A tryptophan on one of the target's helices offers a binder a broad aromatic face to lean against and a ring NH that can donate a hydrogen bond. The target is a bacterial DUF433 domain-containing protein, and the binder is a 120-residue nanobody.

Target sequence: MLTATNIGTLITCSPDVGNGRPMIAGTRTSVSRVVVLYKQGANAEEITRRISHLNLAQVYAALAYYHANRDQIENELAQAEAEYWTLAELHSFATD

Starting nanobody: QVQLVESGGGLVQAGGSLRLSCAASGSNFRALAFGWYRQAPGKQREVVATSLTSGRTEYADSVKGRFTISRDNDKNTVDLQMNNLKPEDTADYYCRALERVGPSTFPSYWGQGTQVTVSS

Modelled complex:
């Protein structure tokens, strides 16, 4: 029996890693980190060069996960951005 | 290396309108979040309006219903339409951009500002 990678195991969602956010299995790299580069226009090969501990299979799995779960990932990204703006407002008041 | 250049400031009578424009370059415009800030003499800088990458917009209570932030993806500009201006809107207005370089990592960039004076 040939050992084949179950593509579904390349992405994990565990409360113990990344606070339950989708992560690339065996790494501390989130799906969102890959998606950020993708939305900037990088293709999978460019992403593997910029996040050099990832291979193409891991990058494509993250992108497939994103396209299958767009609302989830977009909400995570939007929440992080909104949280940053809230902190930026506080820091603006503190920069005197 | 995002560069921002504001324009459209000037002197206007109370009740009038102005349109500020912020030209952005040096990054993928669609991937930037934007905010308009203002600083009146002797006061701290405050956020006026924001445009998130999601398309969501938010406004300070003091400008809600009078100011509108908008984007033009073809011209790479973010505009602030200011209607029904009041003397208390007098300030230097600044464009700020946030470039997402990680899921929660956002270096920001500031323009040099454009002055708005609203006379009574």
């Amino acid at each position: 029996m040939l050992t084949a990678t179950n593509i579904g195991t390349l992405i994990t969602c565990s409360p113990d890693v990344g606070n339950g956010r989708p992560m690339i299995a065996g790494t501390r790299t989130s799906v969102s980190r890959v998606v950020v580069l993708y939305k900037q226009g990088a293709n999978a090969e460019e992403i593997t060069r910029r996040i050099s501990h990832l291979n193409l299979a891991q990058v494509y799995a993250a992108l497939a996960y994103y396209h299958a779960n767009r609302d989830q990932i977009e909400n995570e990204l939007a929440q992080a951005e909104a949280e940053y703006w809230t902190l930026a407002e506080l820091h603006s008041f503190a920069t005197d | 290396q995002v560069q921002l250049v504001e324009s459209g400031g000037g002197l206007v009578q109370a009740g009038g309108s102005l349109r500020l424009s912020c030209a952005a370059s040096g990054s993928n415009f669609r991937a930037l979040a934007f905010g308009w800030y203002r600083q009146a003499p002797g006061k701290q800088r405050e956020v006026v309006a924001t445009s998130l990458t999601s398309g969501r917009t938010e406004y300070a209570d003091s400008v809600k219903g009078r100011f509108t932030i908008s984007r033009d993806n073809d011209k790479n500009t973010v505009d602030l339409q200011m209607n029904n201006l009041k003397p208390e809107d007098t300030a230097d207005y600044y464009c700020r951009a946030l470039e997402r370089v990680g899921p929660s990592t956002f270096p920001s960039y500031w323009g040099q500002g454009t002055q708005v004076t609203v006379s009574s």

Numbering runs sequentially along each chain rather than following an antibody scheme. All structures and binding outcomes here are computed, and none is measured.

That tryptophan is target W85. At the start, it is surrounded by binder A33 (CDR1), Y37 (framework), T50 (CDR2), and R96 and L98 (CDR3). Nearby, target E81 hydrogen-bonds with binder T53 and forms a salt bridge with binder R100. Each trial makes replacements in the reference, the best design so far, which is initially the starting nanobody.

## Trial 1

Relative to the reference, T50→Y + P103→N + F106→Y + S108→T seems to strongly disfavor complex formation. In the reference, binder T50 meets target W85, P103 rests against target S32 and R33, and F106 lies along target A80, E81 and Y84. S108 has no steady partner. The variant cannot be placed reliably, so the added bulk and polarity are only suspects.

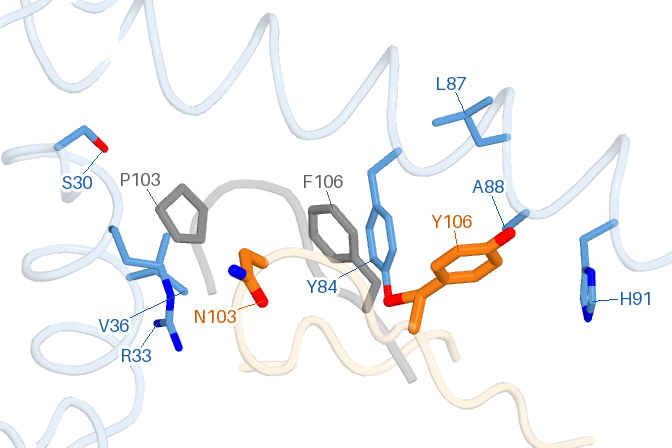
Binder F106→Y and P103→N near target R33, V36 and Y84, with old side chains gray, new ones orange and target residues blue. Each close-up shows one of several predicted models, with close polar atoms joined by dashes; only those that persist from model to model count as bonds in the text.

## Trial 2

The model suggests that T53→S + V101→S + S104→E leaves affinity higher than before. In CDR2, binder S53 keeps threonine's hydrogen bonds to target E81, though it packs less without the methyl group. In CDR3, S101 only brushes target V36 and Q40. Position 104, which grazed target A80, now forms a salt bridge with target R21. That charge pair is a plausible source of the gain, but it is not tested alone. This variant becomes the reference.

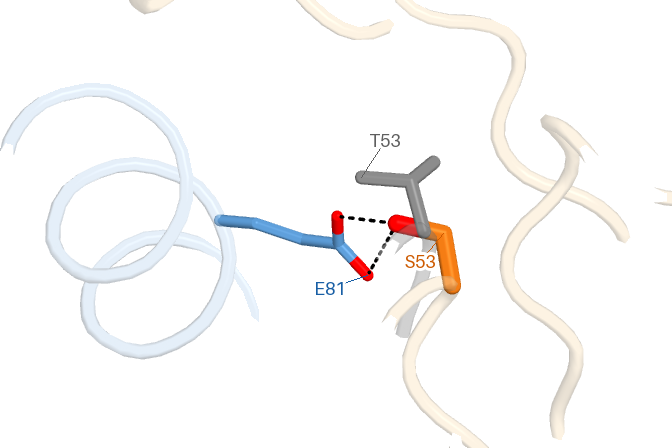
Binder T53→S beside target E81.

## Trial 3

When L52→K + R100→N + G102→T + F106→Y is introduced, predicted binding is greatly weakened. No dependable complex emerges. Asparagine is probably too short to copy binder R100, which lies along target V36 and L77, hydrogen-bonds with Q40 and the L77 backbone, and pairs with E81. However, L52 also gives up a nonpolar side chain beside target W85, G102 gains bulk and F106 gains a hydroxyl.

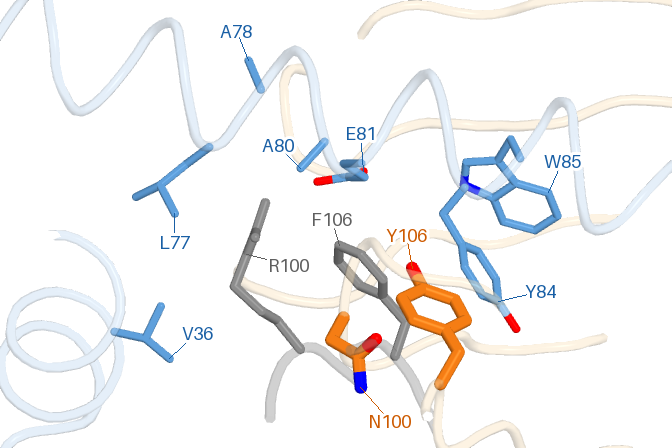
Binder F106→Y and R100→N, laid onto the reference pose near target V36, L77, E81 and Y84.

## Trial 4

The computed effect of L32→G + A33→S + F34→W + P107→R is favorable for binding. Binder A33 simply touched target W85, whereas S33 hydrogen-bonds with both E81 and W85 and nestles against them. A small hydroxyl seems well suited to this spot between a carboxylate and an indole, although the credit belongs to the whole set. G32 and W34 make only glancing contact, and R107 in CDR3 has no steady partner.

There are costs: binder R100 loses its salt bridge to target E81, P103 its contact with V36, and F106 its backbone hydrogen bond to Y84. The variant nevertheless becomes the reference.

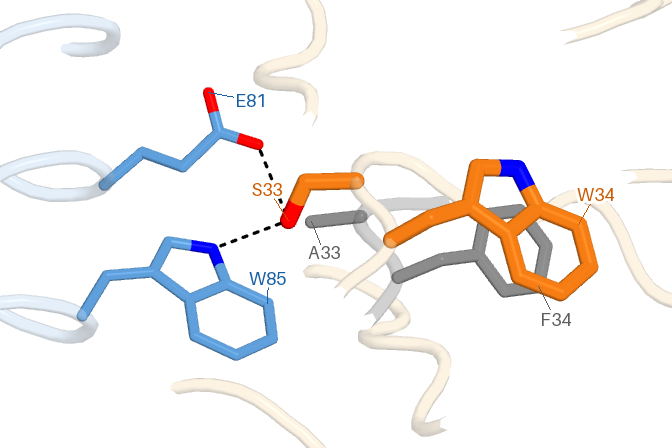
Binder A33→S and F34→W with target E81 and W85.

## Trial 5

S54→R + R96→Q + L98→F appears to work strongly against complex formation. In the reference, binder R96 hydrogen-bonds with target Y84 and lies against W85, L98 fits against both rings, and S54 in CDR2 skims E81. The variant's position is unresolved. Glutamine may lack arginine's reach, or phenylalanine may crowd the aromatic pair.

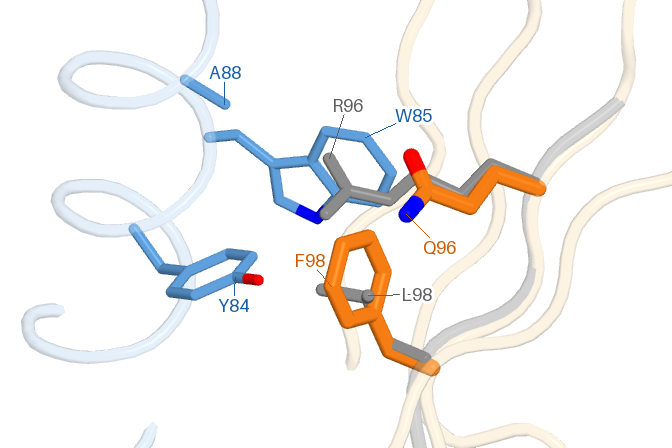
Binder L98→F and R96→Q, overlaid on the reference pose by target Y84, W85 and A88.

## Trial 6

The model puts affinity far lower after S33→D + S53→N + R96→Y + G102→N. Both binder serines hydrogen-bond with target E81 in the reference, and aspartate at 33 would set one negative charge beside another. With R96's hydrogen bond to target Y84 also at stake, G102 enlarged and no credible pose to inspect, repulsion is just one possible cause.

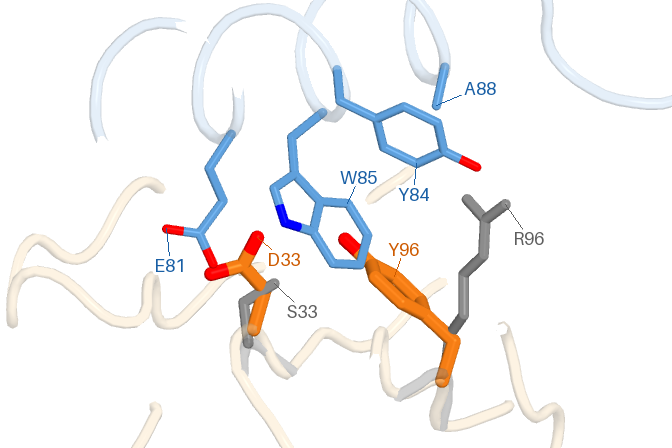
Binder S33→D and R96→Y, superposed on the reference pose near target E81, Y84 and W85.

## Trial 7

With L52→V + S53→R + L98→F + S101→G, predicted binding is much weaker. The model finds no convincing placement. Valine shortens the binder side chain that touches target E81, A82 and W85, while phenylalanine again enlarges L98, and glycine may loosen CDR3. Arginine at 53 complements target E81 in charge, but may be too long for serine's place.

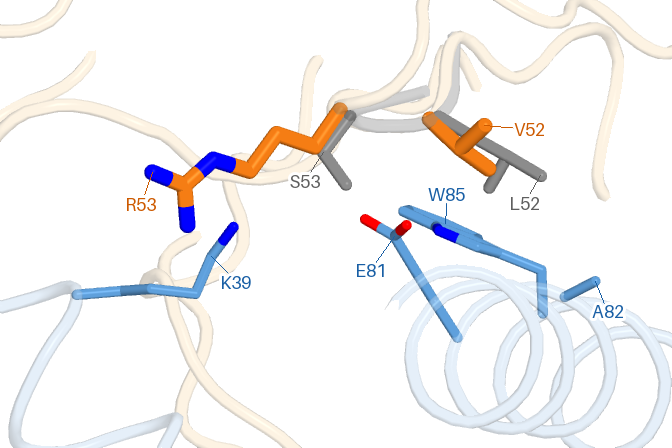
Binder L52→V and S53→R, laid onto the reference pose near target E81, A82 and W85.

## Trial 8

For S33→A + W34→F + S101→V + E104→P, the predicted effect is strongly unfavorable. The nanobody adopts another pose, in which its residues 33, 34 and 101 have no steady partners and P104 just grazes target W85. Gone are the hydrogen bonds from binder S33 and the salt bridge from E104 to target R21, which may have helped fix the orientation.

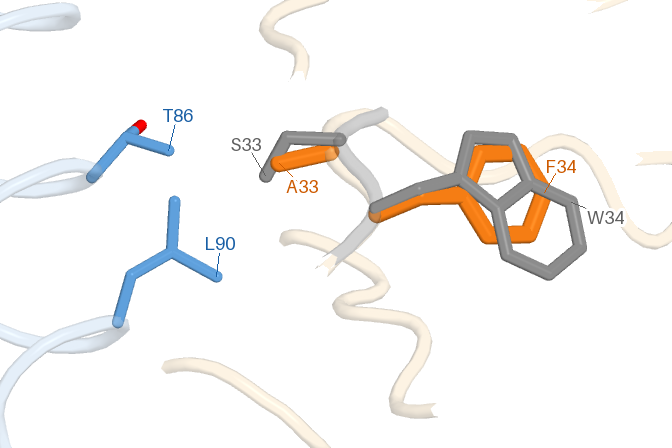
Binder S33→A and W34→F near target T86 and L90, with the old binder laid onto the new pose.

## Trial 9

G35→K alone seems to strongly disfavor the complex. Binder G35, at the end of CDR1, lightly touches target W85, and the lysine variant has no reliable pose. A glycine with little contact can still matter, because it may be leaving room for a large target side chain.

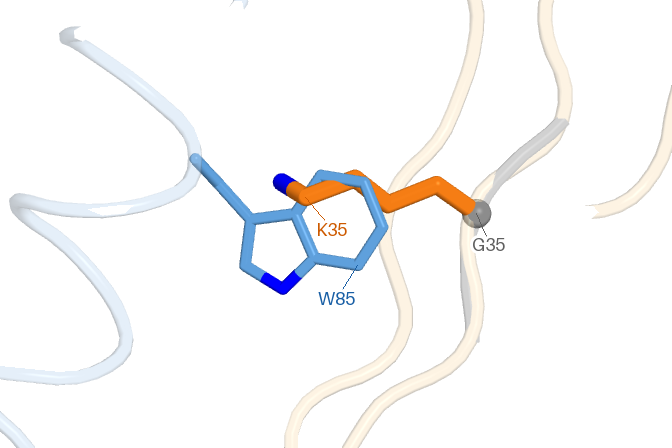
Binder G35→K, overlaid on the reference pose beside target W85.

## Trial 10

The model suggests that S33→K + L52→K + L98→M leaves affinity far lower than before. All three binder positions touch target W85 in the reference, and the variant fails to settle into a trustworthy pose. Lysines might be expected to attract target E81, but they probably fit poorly where a small hydroxyl and a leucine sit against the ring. Methionine's share is unknown.

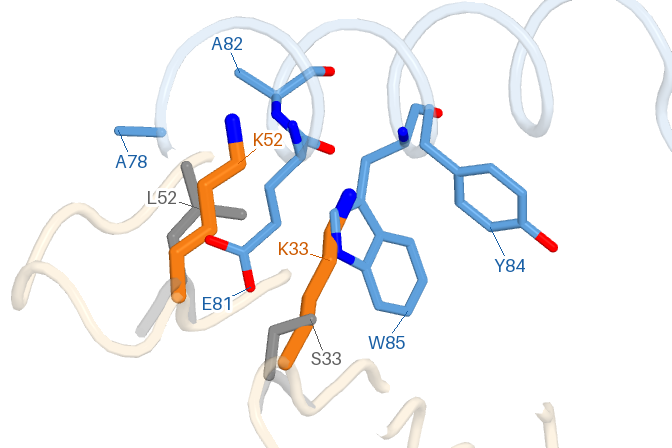
Binder S33→K and L52→K, superposed on the reference pose near target E81, A82 and W85.

## Trial 11

Introducing S54→G + R96→L + P103→S + F106→Y sharply weakens predicted binding. Leucine cannot supply binder R96's hydrogen bond to target Y84, and serine lacks the proline ring that meets target S32 and R33. No clear pose results. F106→Y has now appeared in three poorly faring variants, always with other replacements, so its own effect remains open.

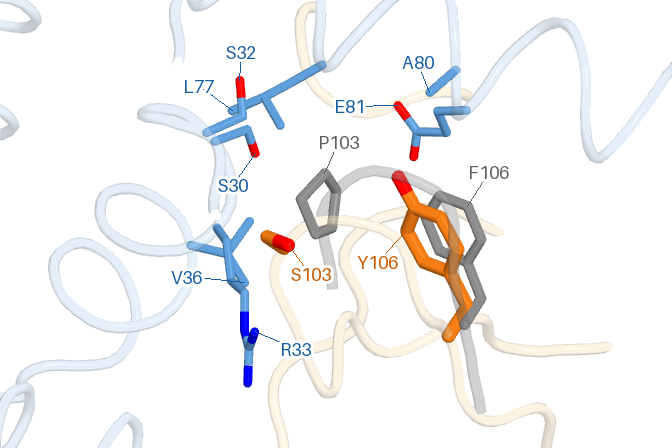
Binder F106→Y and P103→S, laid onto the reference pose near target S32, R33, A80 and E81.

## Trial 12

S33→A + W34→F + R56→Y + S108→D is computed to be highly unfavorable for binding. The nanobody shifts: its A33 and F34 brush target L90, Y56 in CDR2 rests on L87, and D108 lands near the like-charged E89. Trial 8 shares both the CDR1 reversions and a change of pose, hinting that binder S33, W34 or both help hold the reference arrangement.

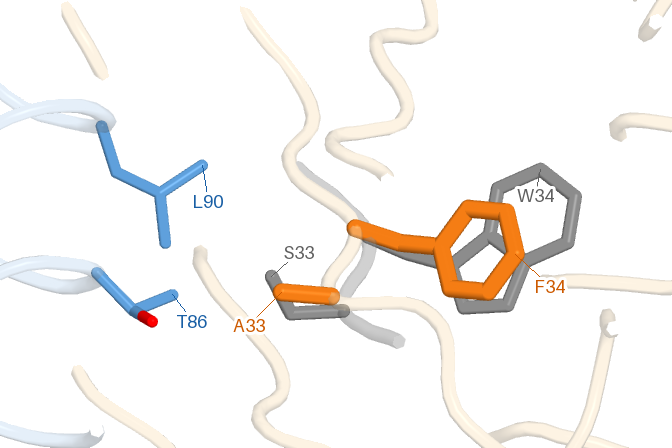
Binder S33→A and W34→F by target T86 and L90, with the old binder superposed on the new pose.

## Trial 13

Relative to the reference, P103→G appears to make complex formation much less favorable. Glycine removes the binder ring that sits against target S32 and R33, and the model can no longer place the nanobody with assurance. Proline also restricts its backbone, so it probably supplies both contact surface and loop shape.

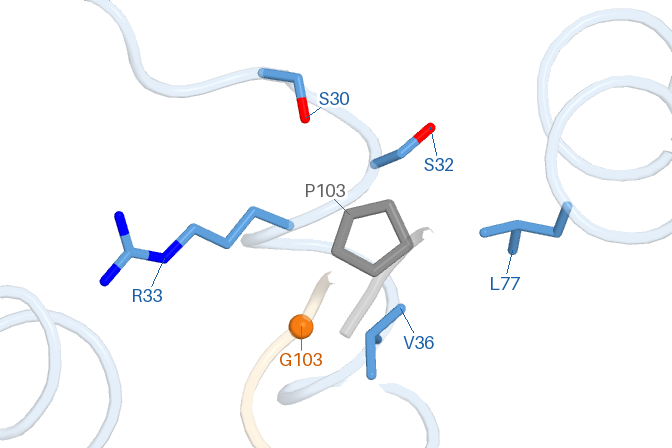
Binder P103→G, overlaid on the reference pose near target S32, R33 and V36.

## Trial 14

Modelled affinity falls steeply with R100→L. Binder R100 runs along target V36 and L77, hydrogen-bonding to Q40 through its own backbone and to the backbone of L77. The leucine variant yields no dependable complex. Leucine offers nonpolar surface, while asparagine in trial 3 offered polarity, but this site seems to need arginine's long chain and hydrogen-bonding tip together.

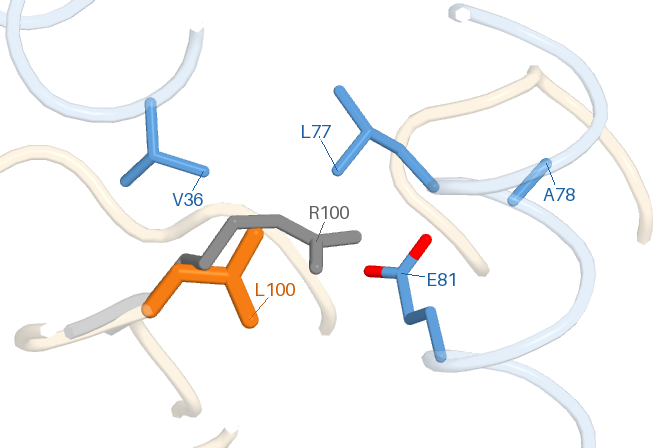
Binder R100→L, laid onto the reference pose among target V36, L77, A78 and E81.

## Trial 15

When G35→A is introduced, predicted binding is greatly weakened. The pose changes, and binder position 35 grazes target L90 instead of W85. Since even a methyl group is costly, size explains the alanine and lysine results better than charge does. A need for glycine's backbone flexibility would also fit both.

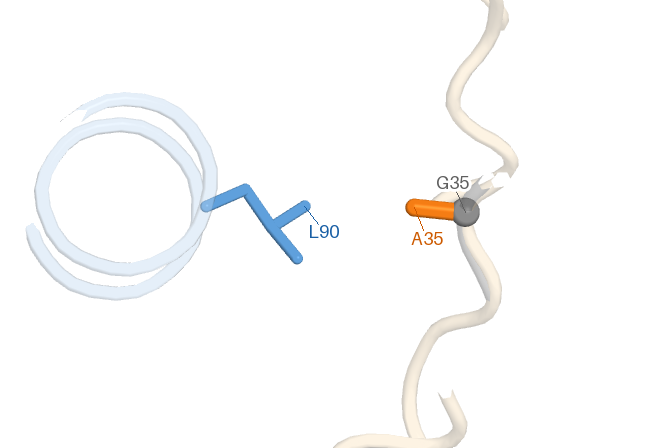
Binder G35→A near target L90, with the old binder laid onto the new pose.

## Trial 16

The predicted effect of S33→P + S53→N + P103→V + E104→V is strongly unfavorable. Binder P33 and N53 move from target E81 to E89, with P33 also meeting F93. V103 and V104 leave target S32, R33 and R21 for W85 and Y84. These new contacts belong to a displaced nanobody and apparently do not make up for the lost ones.

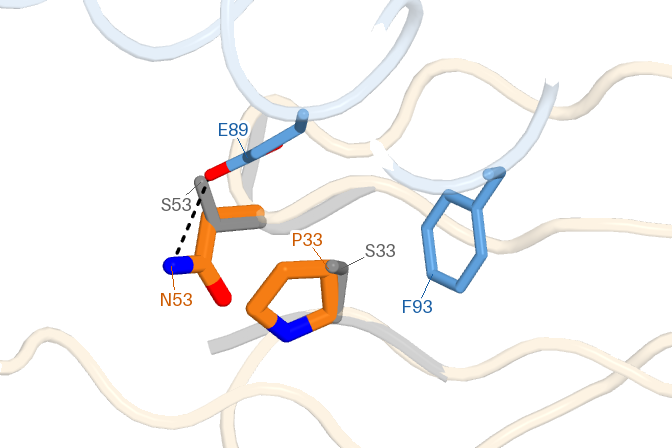
Binder S33→P and S53→N near target E89 and F93, with the old binder overlaid on the new pose.

## Trial 17

G102→L seems to disfavor complex formation. Binder G102 only skimmed target V36, whereas leucine rests against target R33. Binder R100 regains its salt bridge with target E81 and P103 its contact with V36, while L52 loses A82. The contacts do not explain the decline. Glycine may suit this turn of CDR3, which would also fit the threonine and asparagine variants.

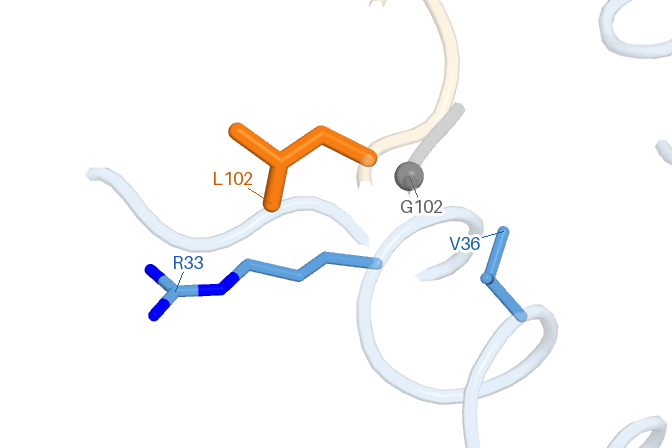
Binder G102→L beside target R33 and V36.

## Trial 18

The model suggests that S108→D leaves affinity higher than before. The aspartate, in CDR3, only brushes target Y84 and A88, much as serine brushed Y84. Elsewhere, binder Y37 gains a hydrogen bond and close contact with target E89, and S33 exchanges its hydrogen bond to W85 for a backbone one to E81. Binder V47 loses contact with E89, and L52 with E81.

The benefit therefore looks indirect, perhaps a small reseating of the interface. The same replacement is part of trial 12, which shows how companions can mask a useful change. This variant becomes the reference.

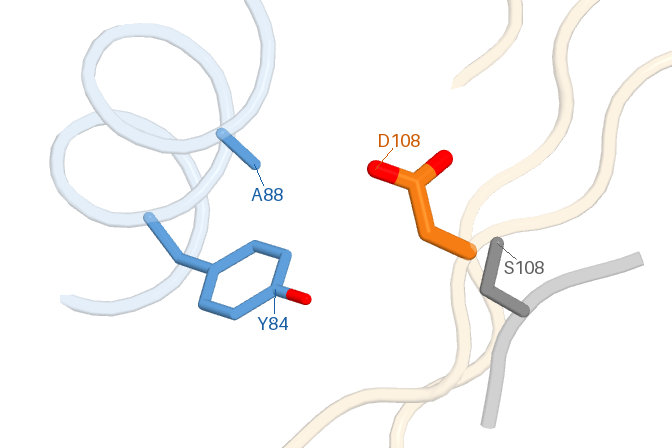
Binder S108→D near target Y84 and A88.

## The resulting design

The best design overall combines the replacements of trials 2, 4 and 18. It is predicted to bind far better than the start, with moderate confidence in the modelled interface.

Final nanobody: QVQLVESGGGLVQAGGSLRLSCAASGSNFRAGSWGWYRQAPGKQREVVATSLSSGRTEYADSVKGRFTISRDNDKNTVDLQMNNLKPEDTADYYCRALERSGPETFRDYWGQGTQVTVSS

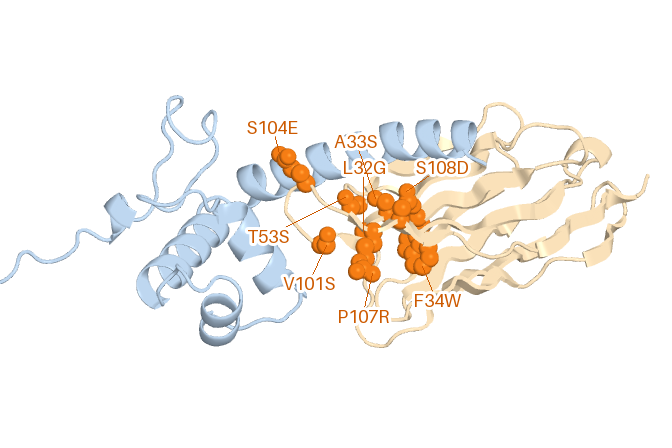
The whole final complex, with the target pale blue, the binder pale orange and side chains that differ from the start as orange spheres.

## What this target wants

The predictions favor a close fit around target W85, provided by binder S33, T50, L52, R96 and L98, with glycine kept at 35. At target E81, they favor small hydroxyl side chains at binder positions 33 and 53, plus the long R100, which also reaches V36, Q40 and L77. CDR3 does best with a flexible G102, a rigid P103 against target S32, R33 and V36, and the aromatic F106 along A80, E81 and Y84.

Around this core, the favored design pairs binder E104 with target R21 and carries aspartate at 108. Its framework contributes too: Y37 hydrogen-bonds with target E89, and R45 meets F93 and forms a salt bridge with target D96.

The clearest things to avoid, each predicted to be costly on its own, are adding a side chain at binder 35, leucine at 100 or 102, and glycine at 103. Long or charged residues at 33, 52 and 53 also look risky, although that evidence comes only from combined replacements.